Scientist: A histidine sits on a loop of the Lithostathine-like protein from Hydra, offering a ring to pack against and nitrogens for hydrogen bonds. That protein, or possibly one domain of it, is our target, and the starting design is a 92-residue minibinder.

Target: MAEGTDLTFFFNVVVVLVSSGCDDNWLEYGNYCYFFQIKTLHGKSWRDAYLSCQVMGASLLSIEDEAENFFIKSILKNESVQKGSFWIGLNDACNNREFKWSDNTIPQFFNWLPRKPNNAGNGENCVETNDIGWNDNDCDVKNGFICKSVK

Starting design: SPMTPEERREAAERMEVLNALKARLDRLVAPIRAAAKRGEPPPPLSPEEKAEIKRALDRIEEIAKDVPEGVPGLDEVHFPVFSYKVILAKQQ

Here is the predicted structure of the unmutated complex.
């Protein structure tokens, strides 16, 4: 597995080529800036993560295609950088089993873990990602989170 | 539950250390961030600077465990942690 090499390559290329579009603490990919908040001891519920992104002028992460998903997973696979699960903007809170992005992006790409979604939140599910794929979970679970904003 | 006066004092002491560690990290990475804003390759960190960043990050994690949720300033200490780790990882 060349996971660490991929991460290093991606960072070096992105930073050198398009360095002025995002604030400190944000990673640049394509036309967007991404903020990765590690899970602190306390973490944040999905709602608190949503509000945190909004306060920063952003939205919880939407993943529009396979290339964007690969970028996210490449960041998360670097064990020296991050472990654990992160809230993303997908949930089914408005309609039974209909997952929607909280930034209103139309969902057209999915990367569910095996046998997911499985309604782990008992009718109201929020979606977390790790370095492999997505899991639906109880929205009150405390996690890290990822925000996305336009450059 | 509201913190006792002693708990507030202890949290304030820990926050002082955390803020000092963050300030040191910000100084160490400032040239890298400045180069990025200019579209230039990042300057290398010395082995001593890399070790200092690693130690400060470990200290932040250790000390932050003992700061109660909601203490003012704690989130701001955590905001840049991921970016420090990314900067360090890109140095090798």

How does the binder meet it?

Colleague: The structures and binding changes are all computed predictions, not measurements. Binder Glu69 rests on that histidine, His42. Helix 1 meets target Asp24 and Asn25, while helix 3 lies against a largely hydrophobic patch. Each mutant is compared with the parent, the best design so far.

Scientist: Binder Ala89, in helix 3, grazes target Asn78, Ser80 and Val81. Would A89L count as affinity maturation?

Colleague: No, it erodes predicted affinity. The mutant has no reliable pose, so I can only infer that leucine is too bulky there.

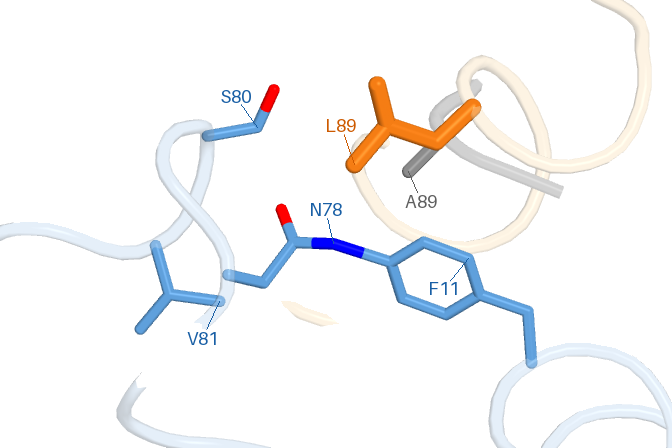
A89L near target Asn78, Ser80 and Val81, with the old side chain gray, the new one orange and target residues blue. These views use one predicted model apiece and draw its polar contacts as dashes; the text goes by what most predictions agree on, which may be fewer bonds.

Scientist: Pro68, in a binder loop, just brushes target His42. Is P68S likely to reinforce the interaction?

Colleague: No, it is predicted to undermine it, and the placement becomes uncertain. Proline restricts the backbone, so it may hold this loop in a useful shape.

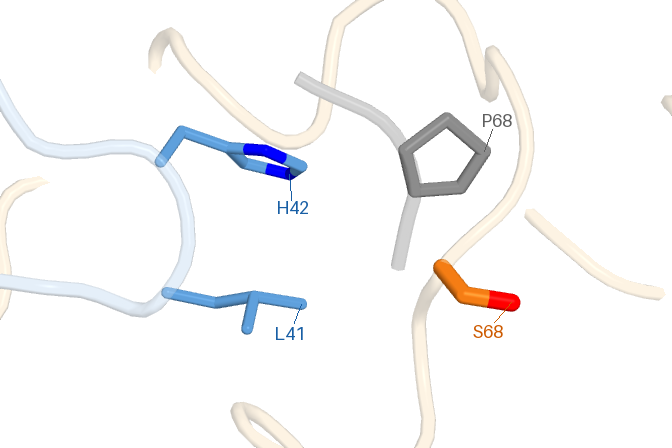
P68S beside target Leu41 and His42, with the mutant laid onto the parent's pose.

Scientist: Binder Arg33, in helix 1, packs against target Asp24 and hydrogen-bonds to Asn25. Pro80, in helix 3, skims that same asparagine. Is the mutant with R33H and P80N worse at binding than the parent?

Colleague: Yes, far worse in the prediction, with no dependable pose. Histidine lacks arginine's reach and steady positive charge, and asparagine lacks proline's rigidity. Either could be responsible.

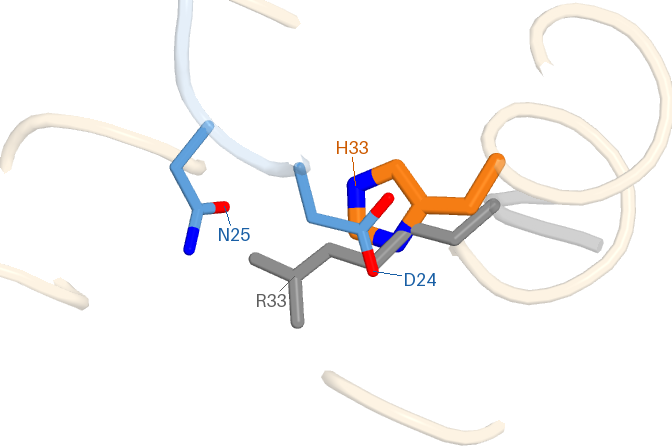
R33H beside target Asp24 and Asn25.

Scientist: Take R33E, at that same arginine, with K90P, where the helix 3 lysine has no lasting target contact. Tighter or looser?

Colleague: Much looser, as modelled, and no convincing arrangement emerges. Glutamate could repel target Asp24, while proline could distort the helix. The pair doesn't separate those explanations.

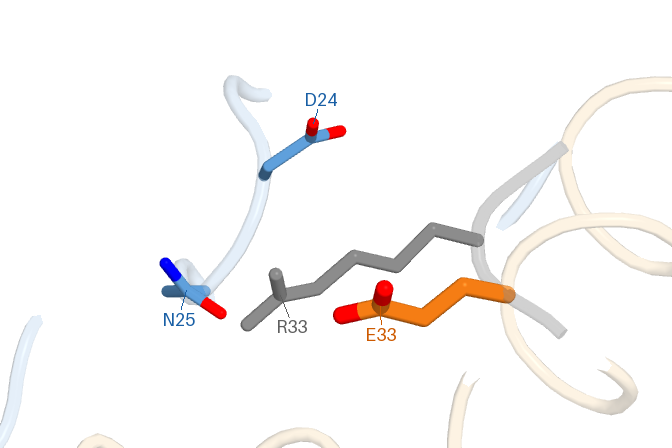
R33E next to target Asp24 and Asn25.

Scientist: In the binder's loops, Gly39 lightly touches target Val16, and Val67 lightly touches His42. True or false: G39F with V67S makes a weaker binder.

Colleague: True, it is predicted to be weaker, and its pose is unresolved. One loop may need glycine's flexibility, or the other may miss valine's hydrophobic bulk.

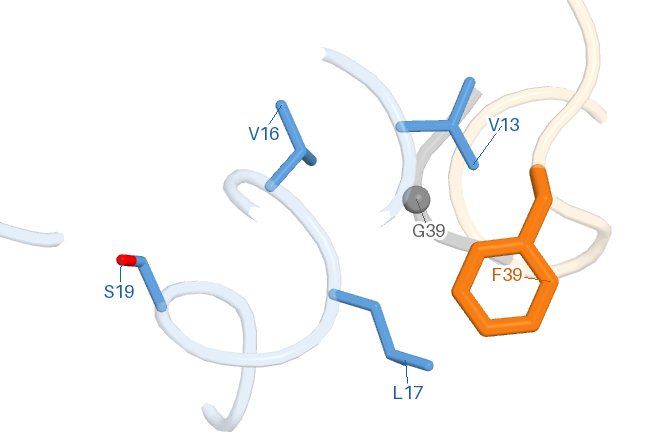
G39F near target Val13, Val16, Leu17 and Ser19.

Scientist: Back to binder Pro80, at the edge of target Asn25. Would P80Y alone disrupt binding?

Colleague: Yes, predicted binding is severely disrupted, leaving no trustworthy pose. So this position matters despite its faint contact. Proline's compact, rigid ring may shape helix 3 in a way other residues cannot.

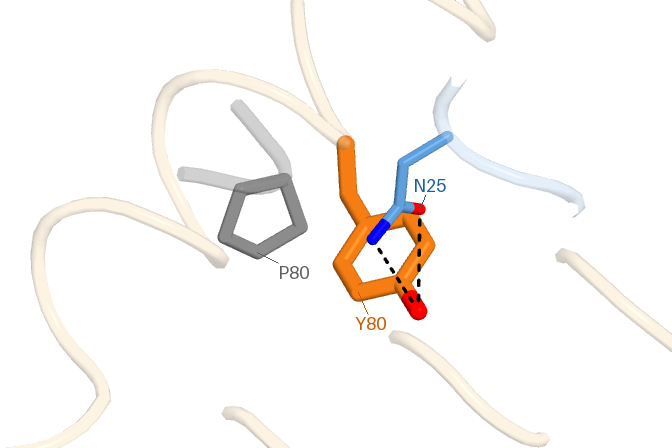
P80Y beside target Asn25.

Scientist: In helix 3, Phe79 rests on target Phe35, and Lys85 on target Val81. Would F79Y with K85A mature affinity?

Colleague: No, predicted affinity stays about flat, so the starting design remains the parent. Tyr79 still meets Phe35, while Ala85 packs against target Ser80 and makes a backbone hydrogen bond to Asn78. Binder His78 gains target Ile38, and Phe82 gains target Leu76 and Phe86, but binder Ser83 loses its hydrogen bond to Asn25. The gains and losses may cancel.

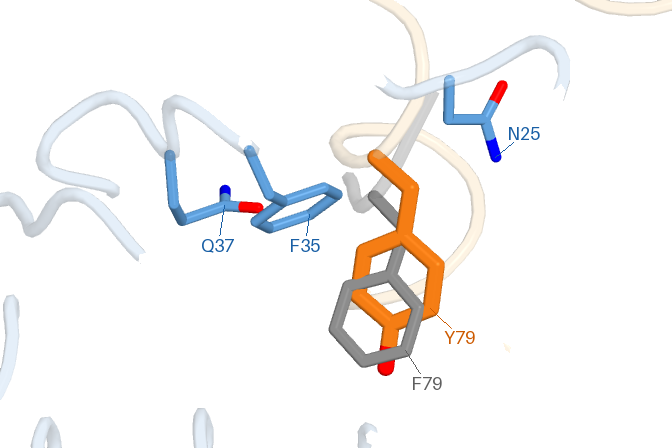
F79Y among target Asn25, Phe35 and Gln37.

Scientist: Binder His78, also in helix 3, leans on target Thr40. Is H78Q likely to reinforce the interaction?

Colleague: Yes, the prediction has it reinforced, and this becomes the parent. The pose shifts, bringing binder Gln78, Glu61 and Val81 against target Leu41. Binder Glu69 takes over from Asp75 in the salt bridge to target Lys44. Binder Val81 leaves Ile38, and Ser83 loses its hydrogen bond to Asn25. Flexible glutamine probably settles against this target loop more easily than a rigid ring.

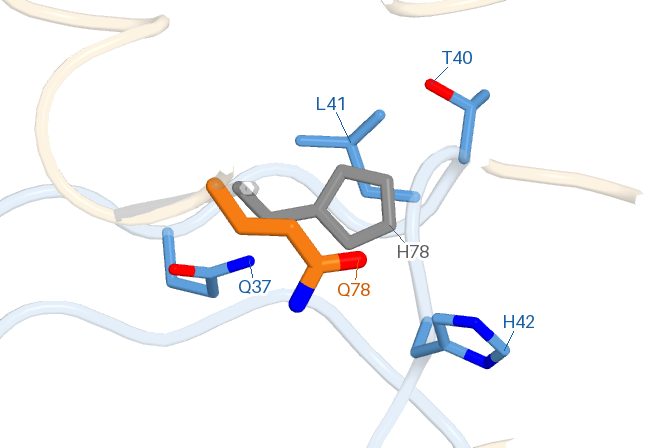
H78Q near target Gln37, Thr40, Leu41 and His42.

Scientist: Now P68M, at the proline brushing target His42, with Q78N, at the glutamine on Leu41. Does that bind worse than the new parent?

Colleague: Yes, it is expected to bind far worse, and its position is uncertain. Asparagine may be too short for the Leu41 contact, but losing Pro68 was already costly by itself, so both are suspects.

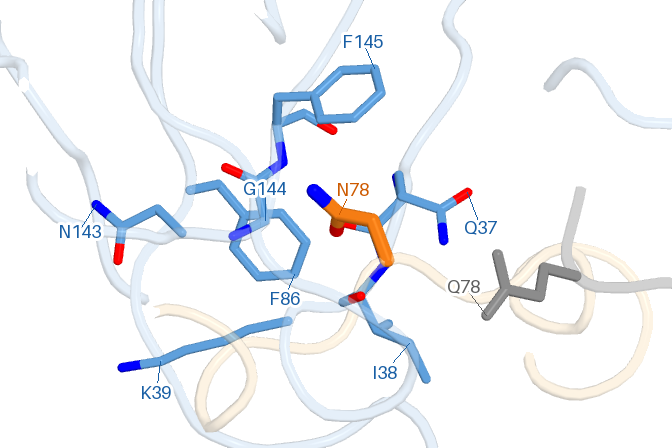
Q78N with target Gln37, Ile38, Lys39 and Phe86, the mutant laid onto the parent's pose.

Scientist: In this parent, Gln78 lies on target Leu41, and Phe79 on Phe35 and Met56. Is the Q78L and F79I mutant tighter or looser?

Colleague: Neither; predicted affinity roughly matches the parent, which stays. Leu78 covers target Leu41 and His42, and Ile79 meets Asn25 and Phe35. Binder Leu74 also reaches His42, and Ser83 regains its hydrogen bond to Asn25. However, binder Glu69 comes near target Asp48, and repulsion between those negative charges might offset the added packing.

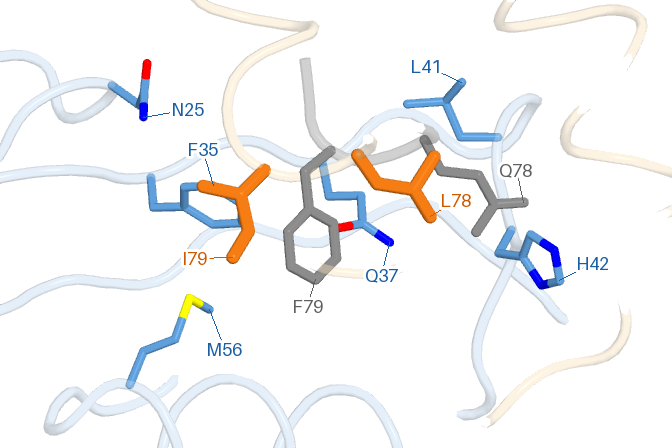
F79I and Q78L among target Asn25, Phe35, Leu41, His42 and Met56.

Scientist: Ala64, in helix 2, only grazes target Leu41 and His42, while Phe79 still lies on Phe35 and Met56. True or false: A64V with F79A weakens binding.

Colleague: False, it is predicted to bind far more strongly, and it becomes the parent. Val64 packs against Leu41 and His42, with a backbone hydrogen bond to the histidine. Ala79 keeps Phe35 but gives up Met56, and binder Arg33 loses its hydrogen bond to Asn25. Valine may fill a gap, and alanine may let helix 3 seat more comfortably, but neither earns the credit alone.

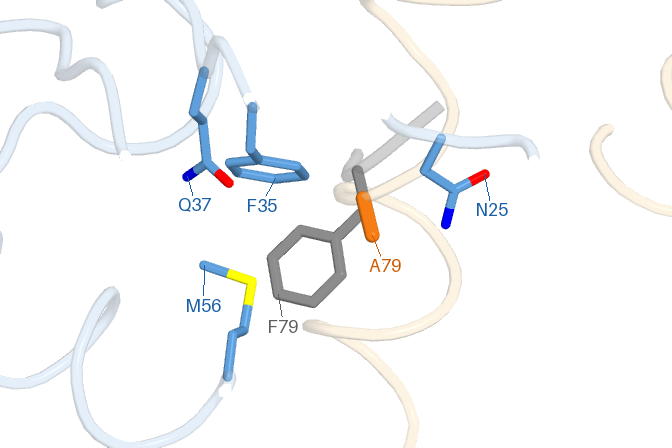
F79A near target Asn25, Phe35, Gln37 and Met56.

Scientist: Neither Asp75 nor Lys90, both in helix 3, now holds a steady target contact. Would D75E with K90Q disrupt binding?

Colleague: No, it enhances predicted binding, and both mutations carry forward. Glu75 still has no lasting partner, and Gln90 merely brushes target Phe10 and Phe11, so the contacts don't explain the gain. Glutamate generally suits helices better than aspartate, which might contribute.

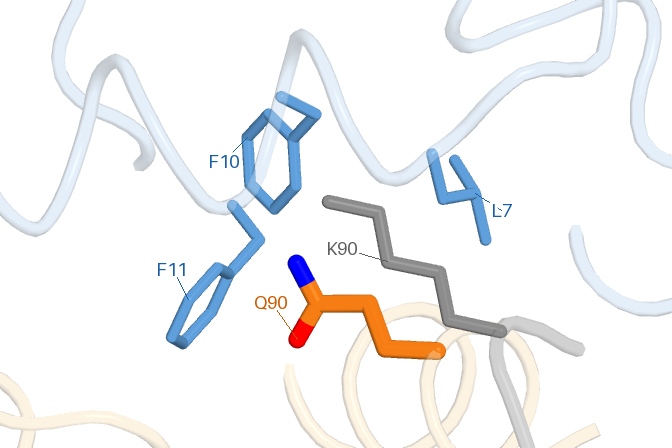
K90Q near target Leu7, Phe10 and Phe11.

Scientist: Binder Glu69 rests on target His42 and pairs with Lys44. Phe82, in helix 3, nestles among target Phe36, Ile38, Ile75 and Val81. Would E69K with F82I be affinity-maturing?

Colleague: No, computed affinity erodes sharply, and no clear pose remains. Lysine would put a positive charge beside Lys44, and isoleucine may fill the hydrophobic pocket less well than a broad ring. Either or both could matter.

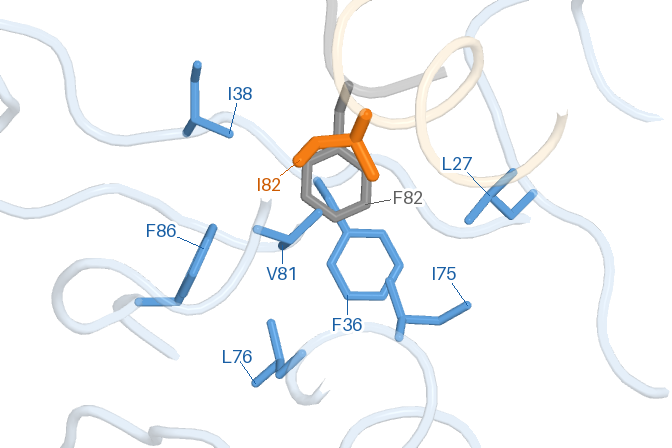
F82I among target Phe36, Ile38, Ile75, Val81 and their neighbors.

Scientist: Binder Lys37, in helix 1, forms a salt bridge with target Asp24. Are K37M and F82M, at that same pocket phenylalanine, likely to reinforce the interaction?

Colleague: No, they are expected to undermine it badly, again without a settled pose. Methionine can supply neither lysine's charge nor phenylalanine's flat face. Both Phe82 mutants suggest a need for the ring, though each carries a second mutation.

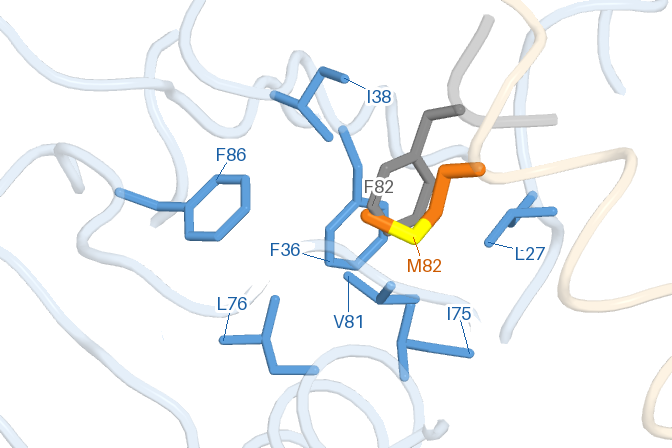
F82M among target Phe36, Ile38, Ile75, Val81 and nearby residues.

Scientist: Glu61, in helix 2, lies against target Ile38 and hydrogen-bonds to Thr40, while Pro80 now rests on Asn25. Is the E61Q and P80S mutant worse than the parent?

Colleague: Yes, far worse by prediction. The binder adopts a different pose, where neither new residue keeps a steady target contact. Glutamine may be a weaker partner for Thr40, but the result also fits the earlier losses on replacing Pro80.

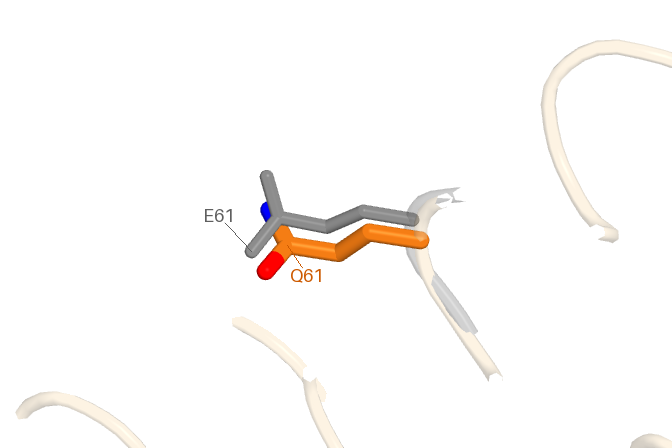
E61Q, with the parent laid onto the mutant's pose and no target residue close enough to draw.

Scientist: Which design comes out best overall?

Colleague: The one carrying A64V, D75E, H78Q, F79A and K90Q. Its modelled interface is confident, and it is predicted to bind far better than the start.

Final design: SPMTPEERREAAERMEVLNALKARLDRLVAPIRAAAKRGEPPPPLSPEEKAEIKRALDRIEEIVKDVPEGVPGLEEVQAPVFSYKVILAQQQ

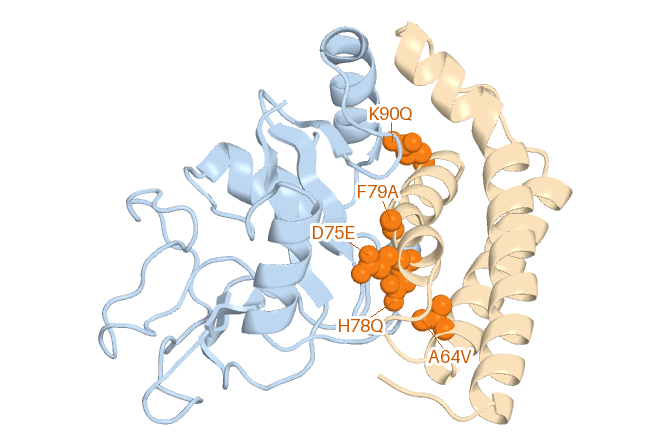
The final complex, with the target pale blue, the binder pale orange and side chains that differ from the start as orange spheres.

Scientist: So what does this target want from a binder?

Colleague: The predictions favor an aromatic ring at binder position 82, set among target Phe36, Ile38, Ile75 and Val81. They also favor a close fit to the Leu41 and His42 loop. There, binder Val64 and Val81 provide hydrophobic packing, Val64 and Val67 make backbone hydrogen bonds, and Gln78 both packs against Leu41 and hydrogen-bonds to its backbone. Position 79 need not be aromatic, since alanine serves against target Phe35.

Around that center, they favor complementary polar groups: binder Arg33 and Lys37 by target Asp24, Glu69 by Lys44, and Glu61 by Thr40. The evidence for these, as for Phe82, comes from paired mutations. Single mutations argue more directly against replacing binder Pro68 or Pro80, or putting a bulky leucine at 89, even though all three positions begin with only faint target contact.